The target is a carrier domain-containing protein from Alphaproteobacteria, a small helical domain. Its site poses a mixed chemical problem. V46, Y47, A50, P62 and F66 offer a greasy surface, while E53, E54, E59, E63 and D83 surround it with negative charge. A binder has to bury the first group without leaving the second unanswered.

Target sequence: MASDKGEAEITAWCVAHLAKGLRRPAEKIDPQAKFTRLGVDSAMAVYLVAELEEWLGRELAPELAFEYPTIATLARHLAGEPD

The binder is an antibody Fv. H: marks its heavy chain and L: its light chain; residues without a prefix belong to the target. Numbering runs sequentially along each chain and follows no antibody scheme.

Starting design: VH: EVQLQQSGPELVKPGASVKMSCKASGYTFTGNYMHWVKQKPGQGLEWIGYIDPKKGNTKYNEKFKGKATLTSDKSSSTAYMELSSLTSEDSAVYYCARLGFPFYWGQGTLVTVSA VL: DIVMTQSPATLSVTPGDRVSLSCRASQSISAILHWYRQKSHESPRLLIKYASTLHSGIPSRFSGSGSGSDFTLSINSVEPEDVGVYYCQNYLMLQGTFGSGTKLEIK

Modelled complex:
Amino acid sequence: MASDKGEAEITAWCVAHLAKGLRRPAEKIDPQAKFTRLGVDSAMAVYLVAELEEWLGRELAPELAFEYPTIATLARHLAGEPD
Amino acid sequence: EVQLQQSGPELVKPGASVKMSCKASGYTFTGNYMHWVKQKPGQGLEWIGYIDPKKGNTKYNEKFKGKATLTSDKSSSTAYMELSSLTSEDSAVYYCARLGFPFYWGQGTLVTVSA
Amino acid sequence: DIVMTQSPATLSVTPGDRVSLSCRASQSISAILHWYRQKSHESPRLLIKYASTLHSGIPSRFSGSGSGSDFTLSINSVEPEDVGVYYCQNYLMLQGTFGSGTKLEIK
């Protein structure tokens, strides 16, 4: 696979990056909560996807965070998507 | 490093068609959309459309539907654009470009439509 | 269709000036906005991606701000090499719509 990142690793990565961006402990970032409930606005969600594409080494549609509006659903989608 | 190498300049007559190429290297061709952009001399950038090389599906700017046809060849990592029914309004530089990660622009293909 | 409106059309400046170029989208595009500079006879060069992220290799005098529908490219001290046409580009839904450009000139 061009990327070996699985759902759990992508989830952890997103939690860590949102925790940093929101200045919040990682354990307070609920992967099942919608981004809007976490205080992630649309620009911040786009930045998350932009950083994900660099980490994964492949282009992601910028609006994926709107289609998959929780860390859990986004991570599941990305882990199941072949290159 | 990412490279997009475009085919050379074209001098063509009105009413003809032209097909140009864009050979990609340095990244995964099938994992990334390829865009095409028109620029008339002294004018701005006009988006033509994209192709997804993995699935072959395309999206066009409405202005270019019926004018431009986008295709690609996975085995050669090459994207193509064909322009049909050429007029003087089609005289321009045409770029292939990555408009998302990884970002890169080809050097452009000059098309001159001359009666 | 999303329309990208840039202003001013032409900006004449003196080296060392701080300048701001405006780009407005006809509807919200979140932060899905890129800025390019094109010098004469060259391909466009990416400066800022996703509204505010400086692209690798671009001098720090360039910065971008905004989200939603109003965006700004700033150059905090213009240098003679910055002459060119600056384009903003929407990328929402992978549809790469460009603004009409702002031409930056040195007086």

All structures and binding effects described here are computed; none has been measured in a laboratory.

In the starting model, H:R98 and L:K49 form salt bridges with E59 and E54. H:F101 lies against E53, E54 and G57, and L:Y50 covers V46, Y47, A50 and P62. This design is the first parent.

### Step 1: H:G100V + L:L94S

H:G100, in CDR-H3, is at the edge of contact with E59. L:L94, in CDR-L3, lightly touches E59, A61 and P62. The two mutations add a branched side chain at the first position and exchange a greasy one for a small polar one at the second. Predicted affinity falls sharply, and the parent stays. The model gives no reliable placement for either new residue, so the contacts cannot explain the loss; added bulk at H:100 is one possible cause.

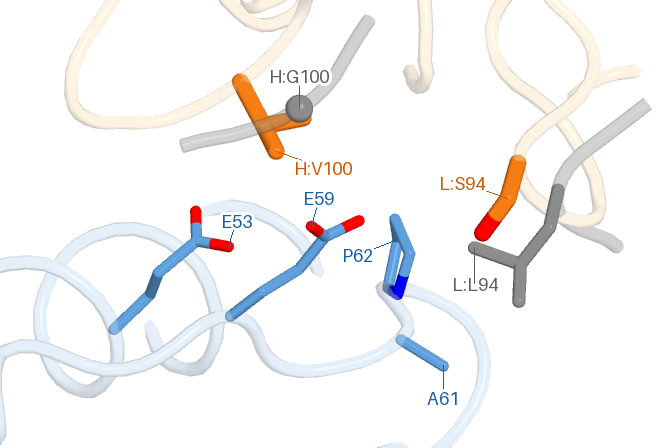
L:L94S and H:G100V, with old side chains in gray, new ones in orange and target residues E53, E59, A61 and P62 in blue. Here and below, any dashes link polar atoms that lie close in one sampled model; the description keeps to bonds found in a majority of the models.

### Step 2: L:S30T + L:S52F

L:S30, in CDR-L1, hydrogen-bonds to S42, both to its backbone and to its side chain, and rests on F66. L:S52, in CDR-L2, hydrogen-bonds to Y47. With both mutations in place, predicted binding is greatly reduced, and the parent is kept. L:T30 still touches S42 and F66, and L:F52 lies on Y47, but the hydrogen bonds at both positions are gone. Their loss probably contributes, even though H:K54 gains a salt bridge with D83.

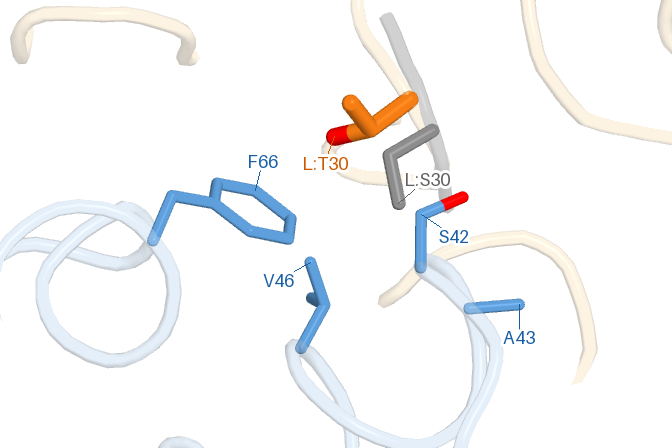
L:S30T beside target residues S42, A43, V46 and F66.

### Step 3: H:G100K + L:S52Y

H:G100 again starts with only marginal contact to E59, and L:S52 with its hydrogen bond to Y47. One mutation introduces a long, positively charged side chain, the other a large aromatic one. The prediction is much weaker binding, so the parent does not change. Neither new side chain has a dependable position in the model. Lysine's charge should suit nearby E59, so the likelier difficulty is size, at one position or both.

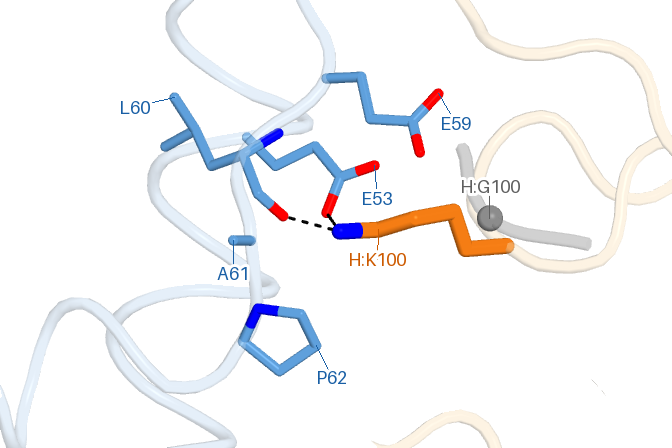
H:G100K beside target residues E53, E59, L60, A61 and P62.

### Step 4: H:F101L + L:A31P

H:F101, in CDR-H3, packs against E53, E54 and G57, while L:A31, in CDR-L1, sits on A43 and Y47. After this pair of mutations predicted affinity falls, though less steeply than a collapse, and the parent remains. H:L101 now meets A50 alone. L:P31 reaches S42, V46 and F66, but neighboring L:S30 loses all its contacts with S42 and F66. H:G31 gains a backbone-to-backbone hydrogen bond with E59. Leucine lacks phenylalanine's broad ring, which may account for part of the loss.

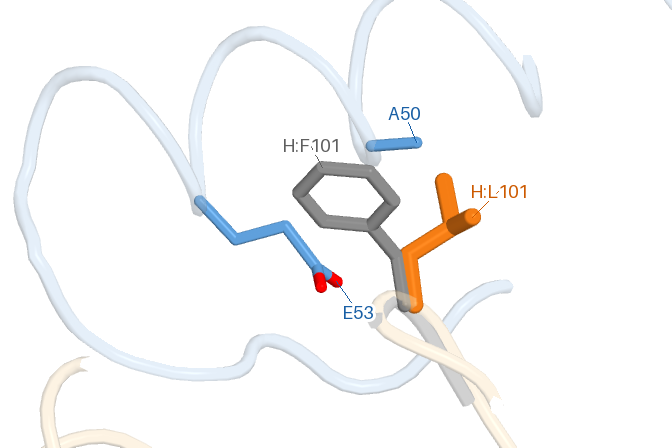
H:F101L beside target residues A50 and E53, with the old binder laid onto the new pose.

### Step 5: L:A31W + L:Y50I

L:A31 touches A43 and Y47. L:Y50, in CDR-L2, spans V46, Y47, A50 and P62 and hydrogen-bonds to E53. Here the small residue becomes a very large one, and the tyrosine becomes isoleucine. Predicted binding is reduced by a large margin; the parent carries on as before. No trustworthy pose emerges for either replacement. Isoleucine can be greasy but cannot supply tyrosine's hydroxyl or ring, a plausible part of the cost.

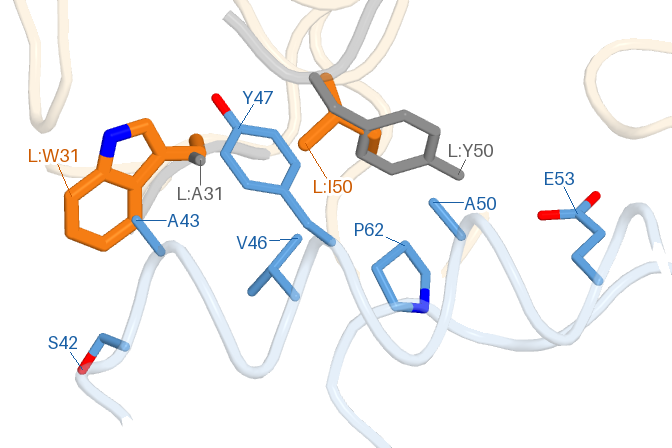
L:Y50I and L:A31W beside target residues S42, A43, V46, Y47, A50, E53 and P62.

### Step 6: H:F101Y + L:Y91E

H:F101 holds its packing on E53, E54 and G57, and L:Y91, in CDR-L3, hydrogen-bonds to E59. The mutations add a hydroxyl to the first ring and replace the second with an acid. A large drop in predicted affinity follows, leaving the parent in place. Both new side chains are modelled without confidence. Glutamate at L:91 would bring negative charge toward E59, so repulsion is a reasonable suspicion.

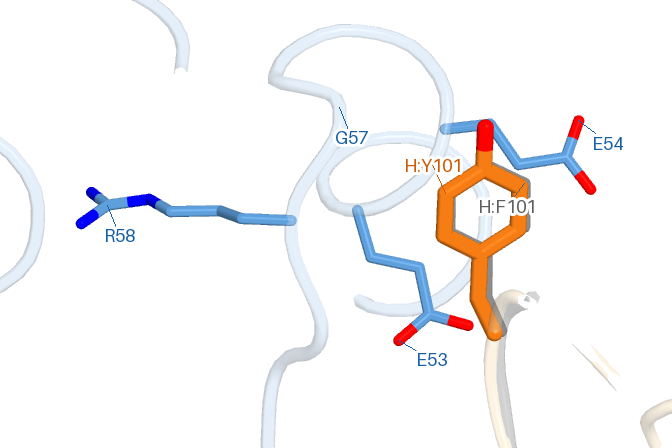
H:F101Y beside target residues E53, E54, G57 and R58.

### Step 7: H:N32E + L:S52G

H:N32, in CDR-H1, hydrogen-bonds to the backbone of E59, and L:S52 to Y47. Predicted binding is reduced when they become glutamate and glycine, and the parent holds. H:E32 keeps the hydrogen bond and also packs on R58 and E59, but its negative charge lies close to that of E59, an expected penalty. L:G52 has no lasting target contact. Nearby, H:Y33 loses its contacts with E59, while H:F101 gains R58 and L:Y91 packs on E59.

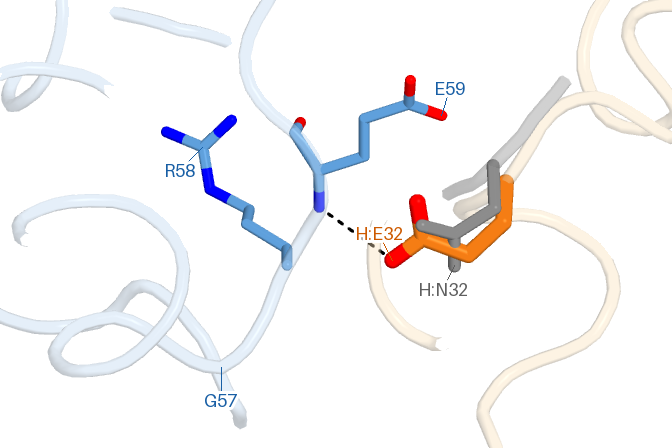
H:N32E beside target residues G57, R58 and E59.

### Step 8: H:G100F + L:K49R

H:G100 grazes E59, and L:K49, a framework residue, forms a salt bridge with E54. One mutation adds a large ring; the other trades one positive charge for another. Predicted affinity is far lower, and the parent is retained. The model cannot place either residue with confidence. Because arginine preserves the charge, the bulk of H:F100 is the more obvious suspect, though the pair does not separate them.

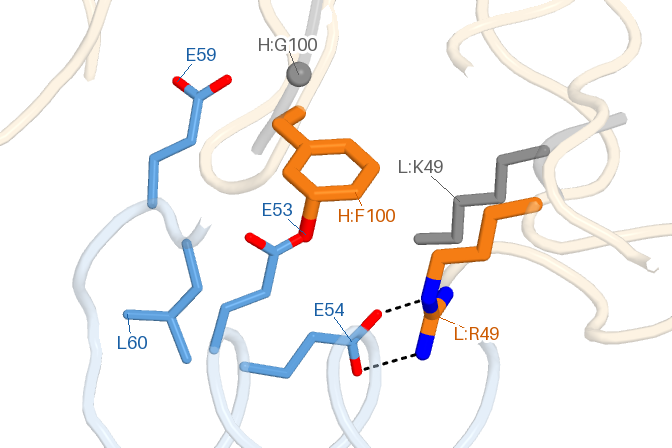
H:G100F and L:K49R beside target residues E53, E54, E59 and L60.

### Step 9: L:S30L + L:Q95I

L:S30 has its hydrogen bonds to S42 and its packing on F66; L:Q95, in CDR-L3, has no lasting contact with the target. Both mutations put greasy side chains in place of polar ones. The outcome is a fall in predicted affinity, and the parent persists. L:L30 keeps F66 but cannot hydrogen-bond to S42 through its side chain, a likely cost. L:I95 still makes no steady contact. Elsewhere L:I32 gains E63, while H:F101 loses G57 and L:Y50 loses P62.

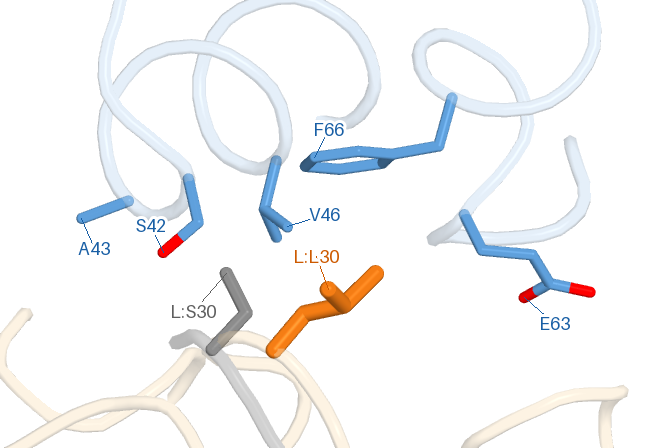
L:S30L beside target residues S42, A43, V46, E63 and F66.

### Step 10: H:G31N + L:K49N

H:G31, in CDR-H1, makes only slight contact with E59, whereas L:K49 has its salt bridge with E54. Each mutation installs asparagine. Predicted affinity rises, so both are carried forward in a new parent. H:N31 hydrogen-bonds to the backbone of G57, packs on R58 and pairs backbone to backbone with E59. L:N49 has no steady contact, and the H:R98 salt bridge with E59 also disappears. H:F101 gains a backbone hydrogen bond to E53. The new polar contacts of H:N31 may outweigh the lost charge pairs, but the mutations were not tested apart.

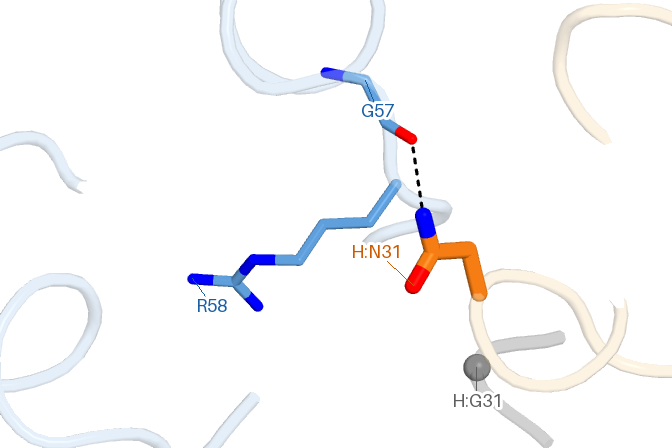
H:G31N beside target residues G57 and R58.

### Step 11: H:N32W + L:L94R

In this parent H:N32 packs on E59, and L:L94 packs on A61. The mutations bring in a large aromatic side chain and a positively charged one. Predicted binding is improved again, and both join the parent, alongside H:N31 and L:N49. H:W32 spreads over E53, G57, R58 and E59 and hydrogen-bonds to the backbone of G57. L:R94 forms a salt bridge with E59 while keeping A61. H:F101 adds Y47 and A50, and H:P102 adds E54. Some light-chain contacts with S42 and Y47 are lost. Wide aromatic contact and opposite charge both suit this surface, but their shares of the gain are unknown.

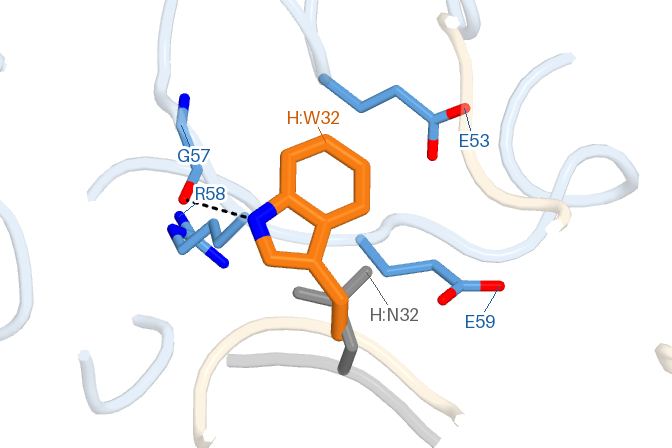
H:N32W beside target residues E53, G57, R58 and E59.

### Step 12: H:F101Y + L:T53R

H:F101 now packs on Y47, A50, E53 and E54, with a backbone hydrogen bond to E53. L:T53, in CDR-L2, packs on Y47. Predicted affinity falls with this pair, and the parent is unchanged. H:Y101 keeps everything except Y47, and L:R53 adds a hydrogen bond to Y47. L:A31 loses S42. The added hydroxyl may fit poorly where phenylalanine met greasy surface.

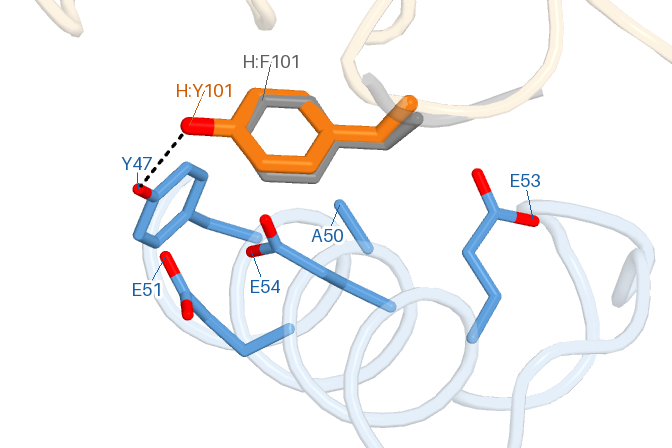
H:F101Y beside target residues Y47, A50, E51, E53 and E54.

### Step 13: H:L99I + H:G100A

These CDR-H3 neighbors touch the target only lightly, H:L99 at E59 and H:G100 at E53 and E59. Both mutations are small. Predicted binding is nevertheless reduced, and the parent stays. H:I99 behaves much as leucine did, and H:A100 packs on E59. However, H:W32 loses its hydrogen bond to G57, and H:F101 loses both its backbone hydrogen bond to E53 and its packing there. Even modest changes of shape here may disturb the surrounding contacts.

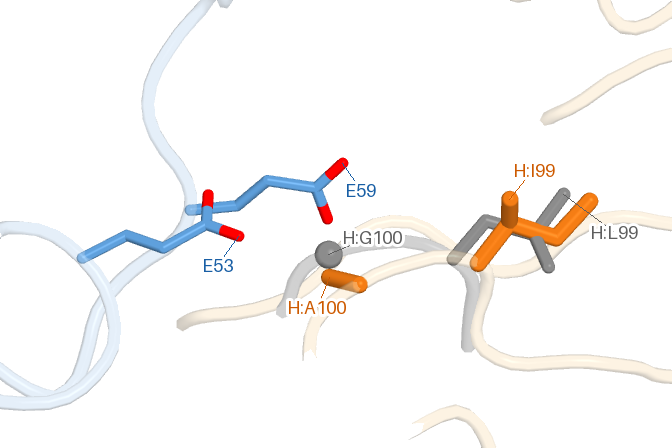
H:G100A and H:L99I beside target residues E53 and E59.

### Step 14: H:L99V + L:S30A

H:L99 remains at the margin of E59, and L:S30 in this parent packs on F66. The mutations shorten one greasy side chain and remove the hydroxyl from the other residue. Predicted affinity drops heavily; the parent survives. H:V99 loses its slight contact, yet L:A30 still packs on F66. Changes this small do not explain so large a loss.

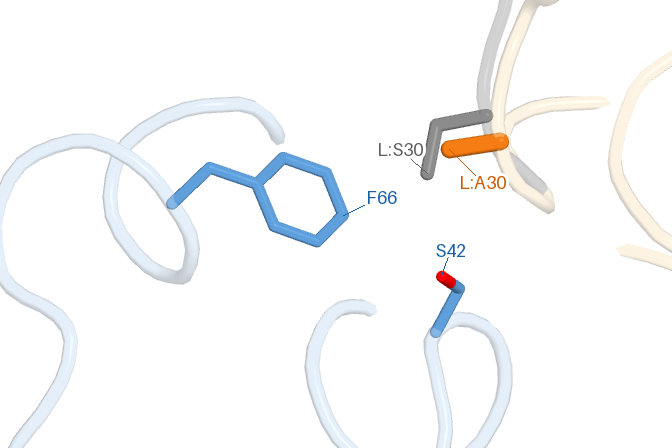
L:S30A beside target residues S42 and F66.

### Step 15: H:N31G + L:R94S

H:N31 contacts G57, R58 and E59, and L:R94 has its salt bridge with E59 and its packing on A61. The mutations take away both side chains' functions. Much weaker binding is predicted, and the parent keeps both residues. H:G31 retains only the backbone pairing with E59, and L:S94 barely reaches that residue. The binder shifts on the target, and H:W32 loses E53 and its hydrogen bond to G57. Losing a polar anchor and a positive charge together is a likely cause.

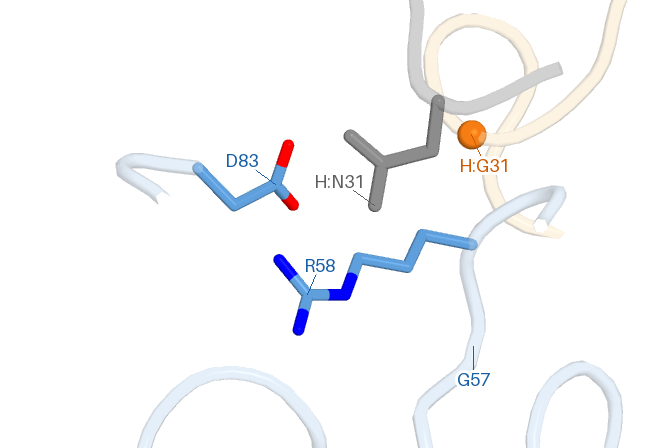
H:N31G beside target residues G57, R58 and D83.

### Step 16: H:G100R + L:R94S

H:G100 lies at the fringe of E53 and E59; L:R94 holds E59 and A61. In effect, a positive charge moves from the light chain to the heavy. Predicted affinity falls, and the parent stands. H:R100 does form salt bridges with E53 and E59, and L:S30 regains a hydrogen bond to S42. But H:W32 loses its hydrogen bond to G57, and H:F101 no longer packs on Y47 or A50. The new charge pairs apparently do not repay those losses.

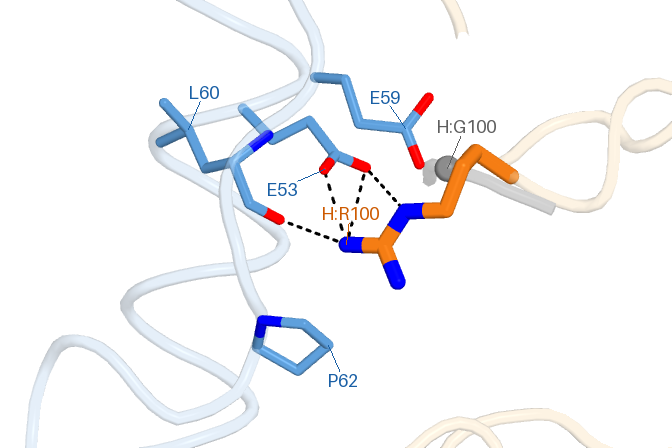
H:G100R beside target residues E53, E59, L60 and P62.

### Step 17: H:F101Y + L:A31F

H:F101 has its packing on Y47, A50, E53 and E54 and its backbone hydrogen bond to E53, while L:A31 packs on S42 and A43. The mutations add a hydroxyl to one and a whole ring to the other. Predicted binding is strongly reduced, and the parent is not replaced. H:Y101 keeps the hydrogen bond but packs only on E54. L:F31 touches the same two residues as alanine, so its extra size brings no new partner. Crowding is possible, though the contacts do not show it.

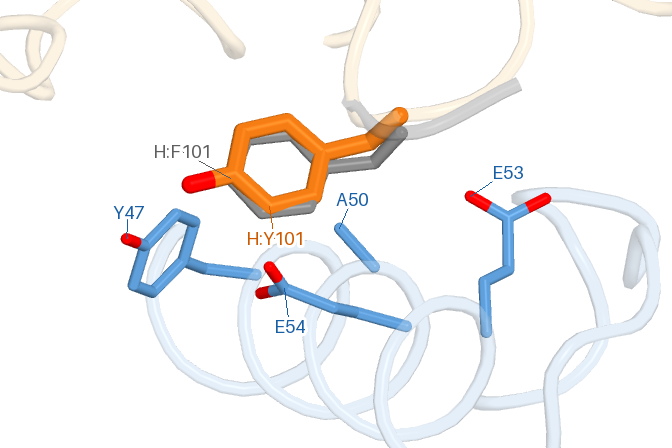
H:F101Y beside target residues Y47, A50, E53 and E54.

### The final design and what the site favors

The best design is the parent formed at Step 11. It carries H:G31N, H:N32W, L:K49N and L:L94R, and its predicted affinity is far above that of the starting design.

Final design: VH: EVQLQQSGPELVKPGASVKMSCKASGYTFTNWYMHWVKQKPGQGLEWIGYIDPKKGNTKYNEKFKGKATLTSDKSSSTAYMELSSLTSEDSAVYYCARLGFPFYWGQGTLVTVSA VL: DIVMTQSPATLSVTPGDRVSLSCRASQSISAILHWYRQKSHESPRLLINYASTLHSGIPSRFSGSGSGSDFTLSINSVEPEDVGVYYCQNYLMRQGTFGSGTKLEIK

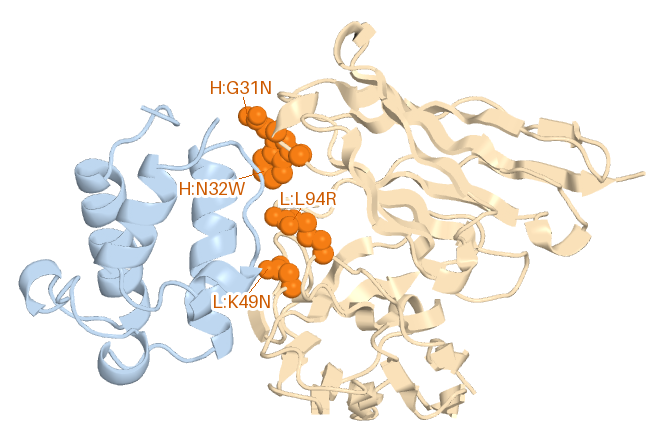
The whole final complex, with the target in pale blue, the binder in pale orange and the side chains that differ from the start as orange spheres.

Every step changed two residues, so these lessons describe what the predictions favor, not isolated effects.

The heavy chain carries much of the interface around G57, R58 and E59. Position H:31 favors asparagine, which reaches G57 and R58; H:32 favors a broad aromatic side chain and not an acid. H:F101 should stay phenylalanine: leucine and tyrosine both fare worse, tyrosine in three different pairings. H:G100 is best left as glycine, since valine, lysine, phenylalanine, alanine and arginine all accompany losses. H:L99 also looks better unchanged.

On the light chain, L:94 favors arginine, which answers E59; serine there accompanies a loss each time. L:Y50 covers the greasy patch of V46, Y47, A50 and P62, and its one replacement, isoleucine, does badly. L:A31 seems to need a small side chain, and L:S30 tolerates neither larger replacements nor alanine. Serine is also the best residue seen at L:52. The charge at L:49 appears dispensable when H:N31 is gained with its loss.

Overall, this target favors aromatic packing beside its greasy patch and well-placed positive or neutral polar groups near its acids. What to avoid is new negative charge near E59, bulk at H:100 or L:31, and the assumption that any added salt bridge will pay for the packing it disturbs.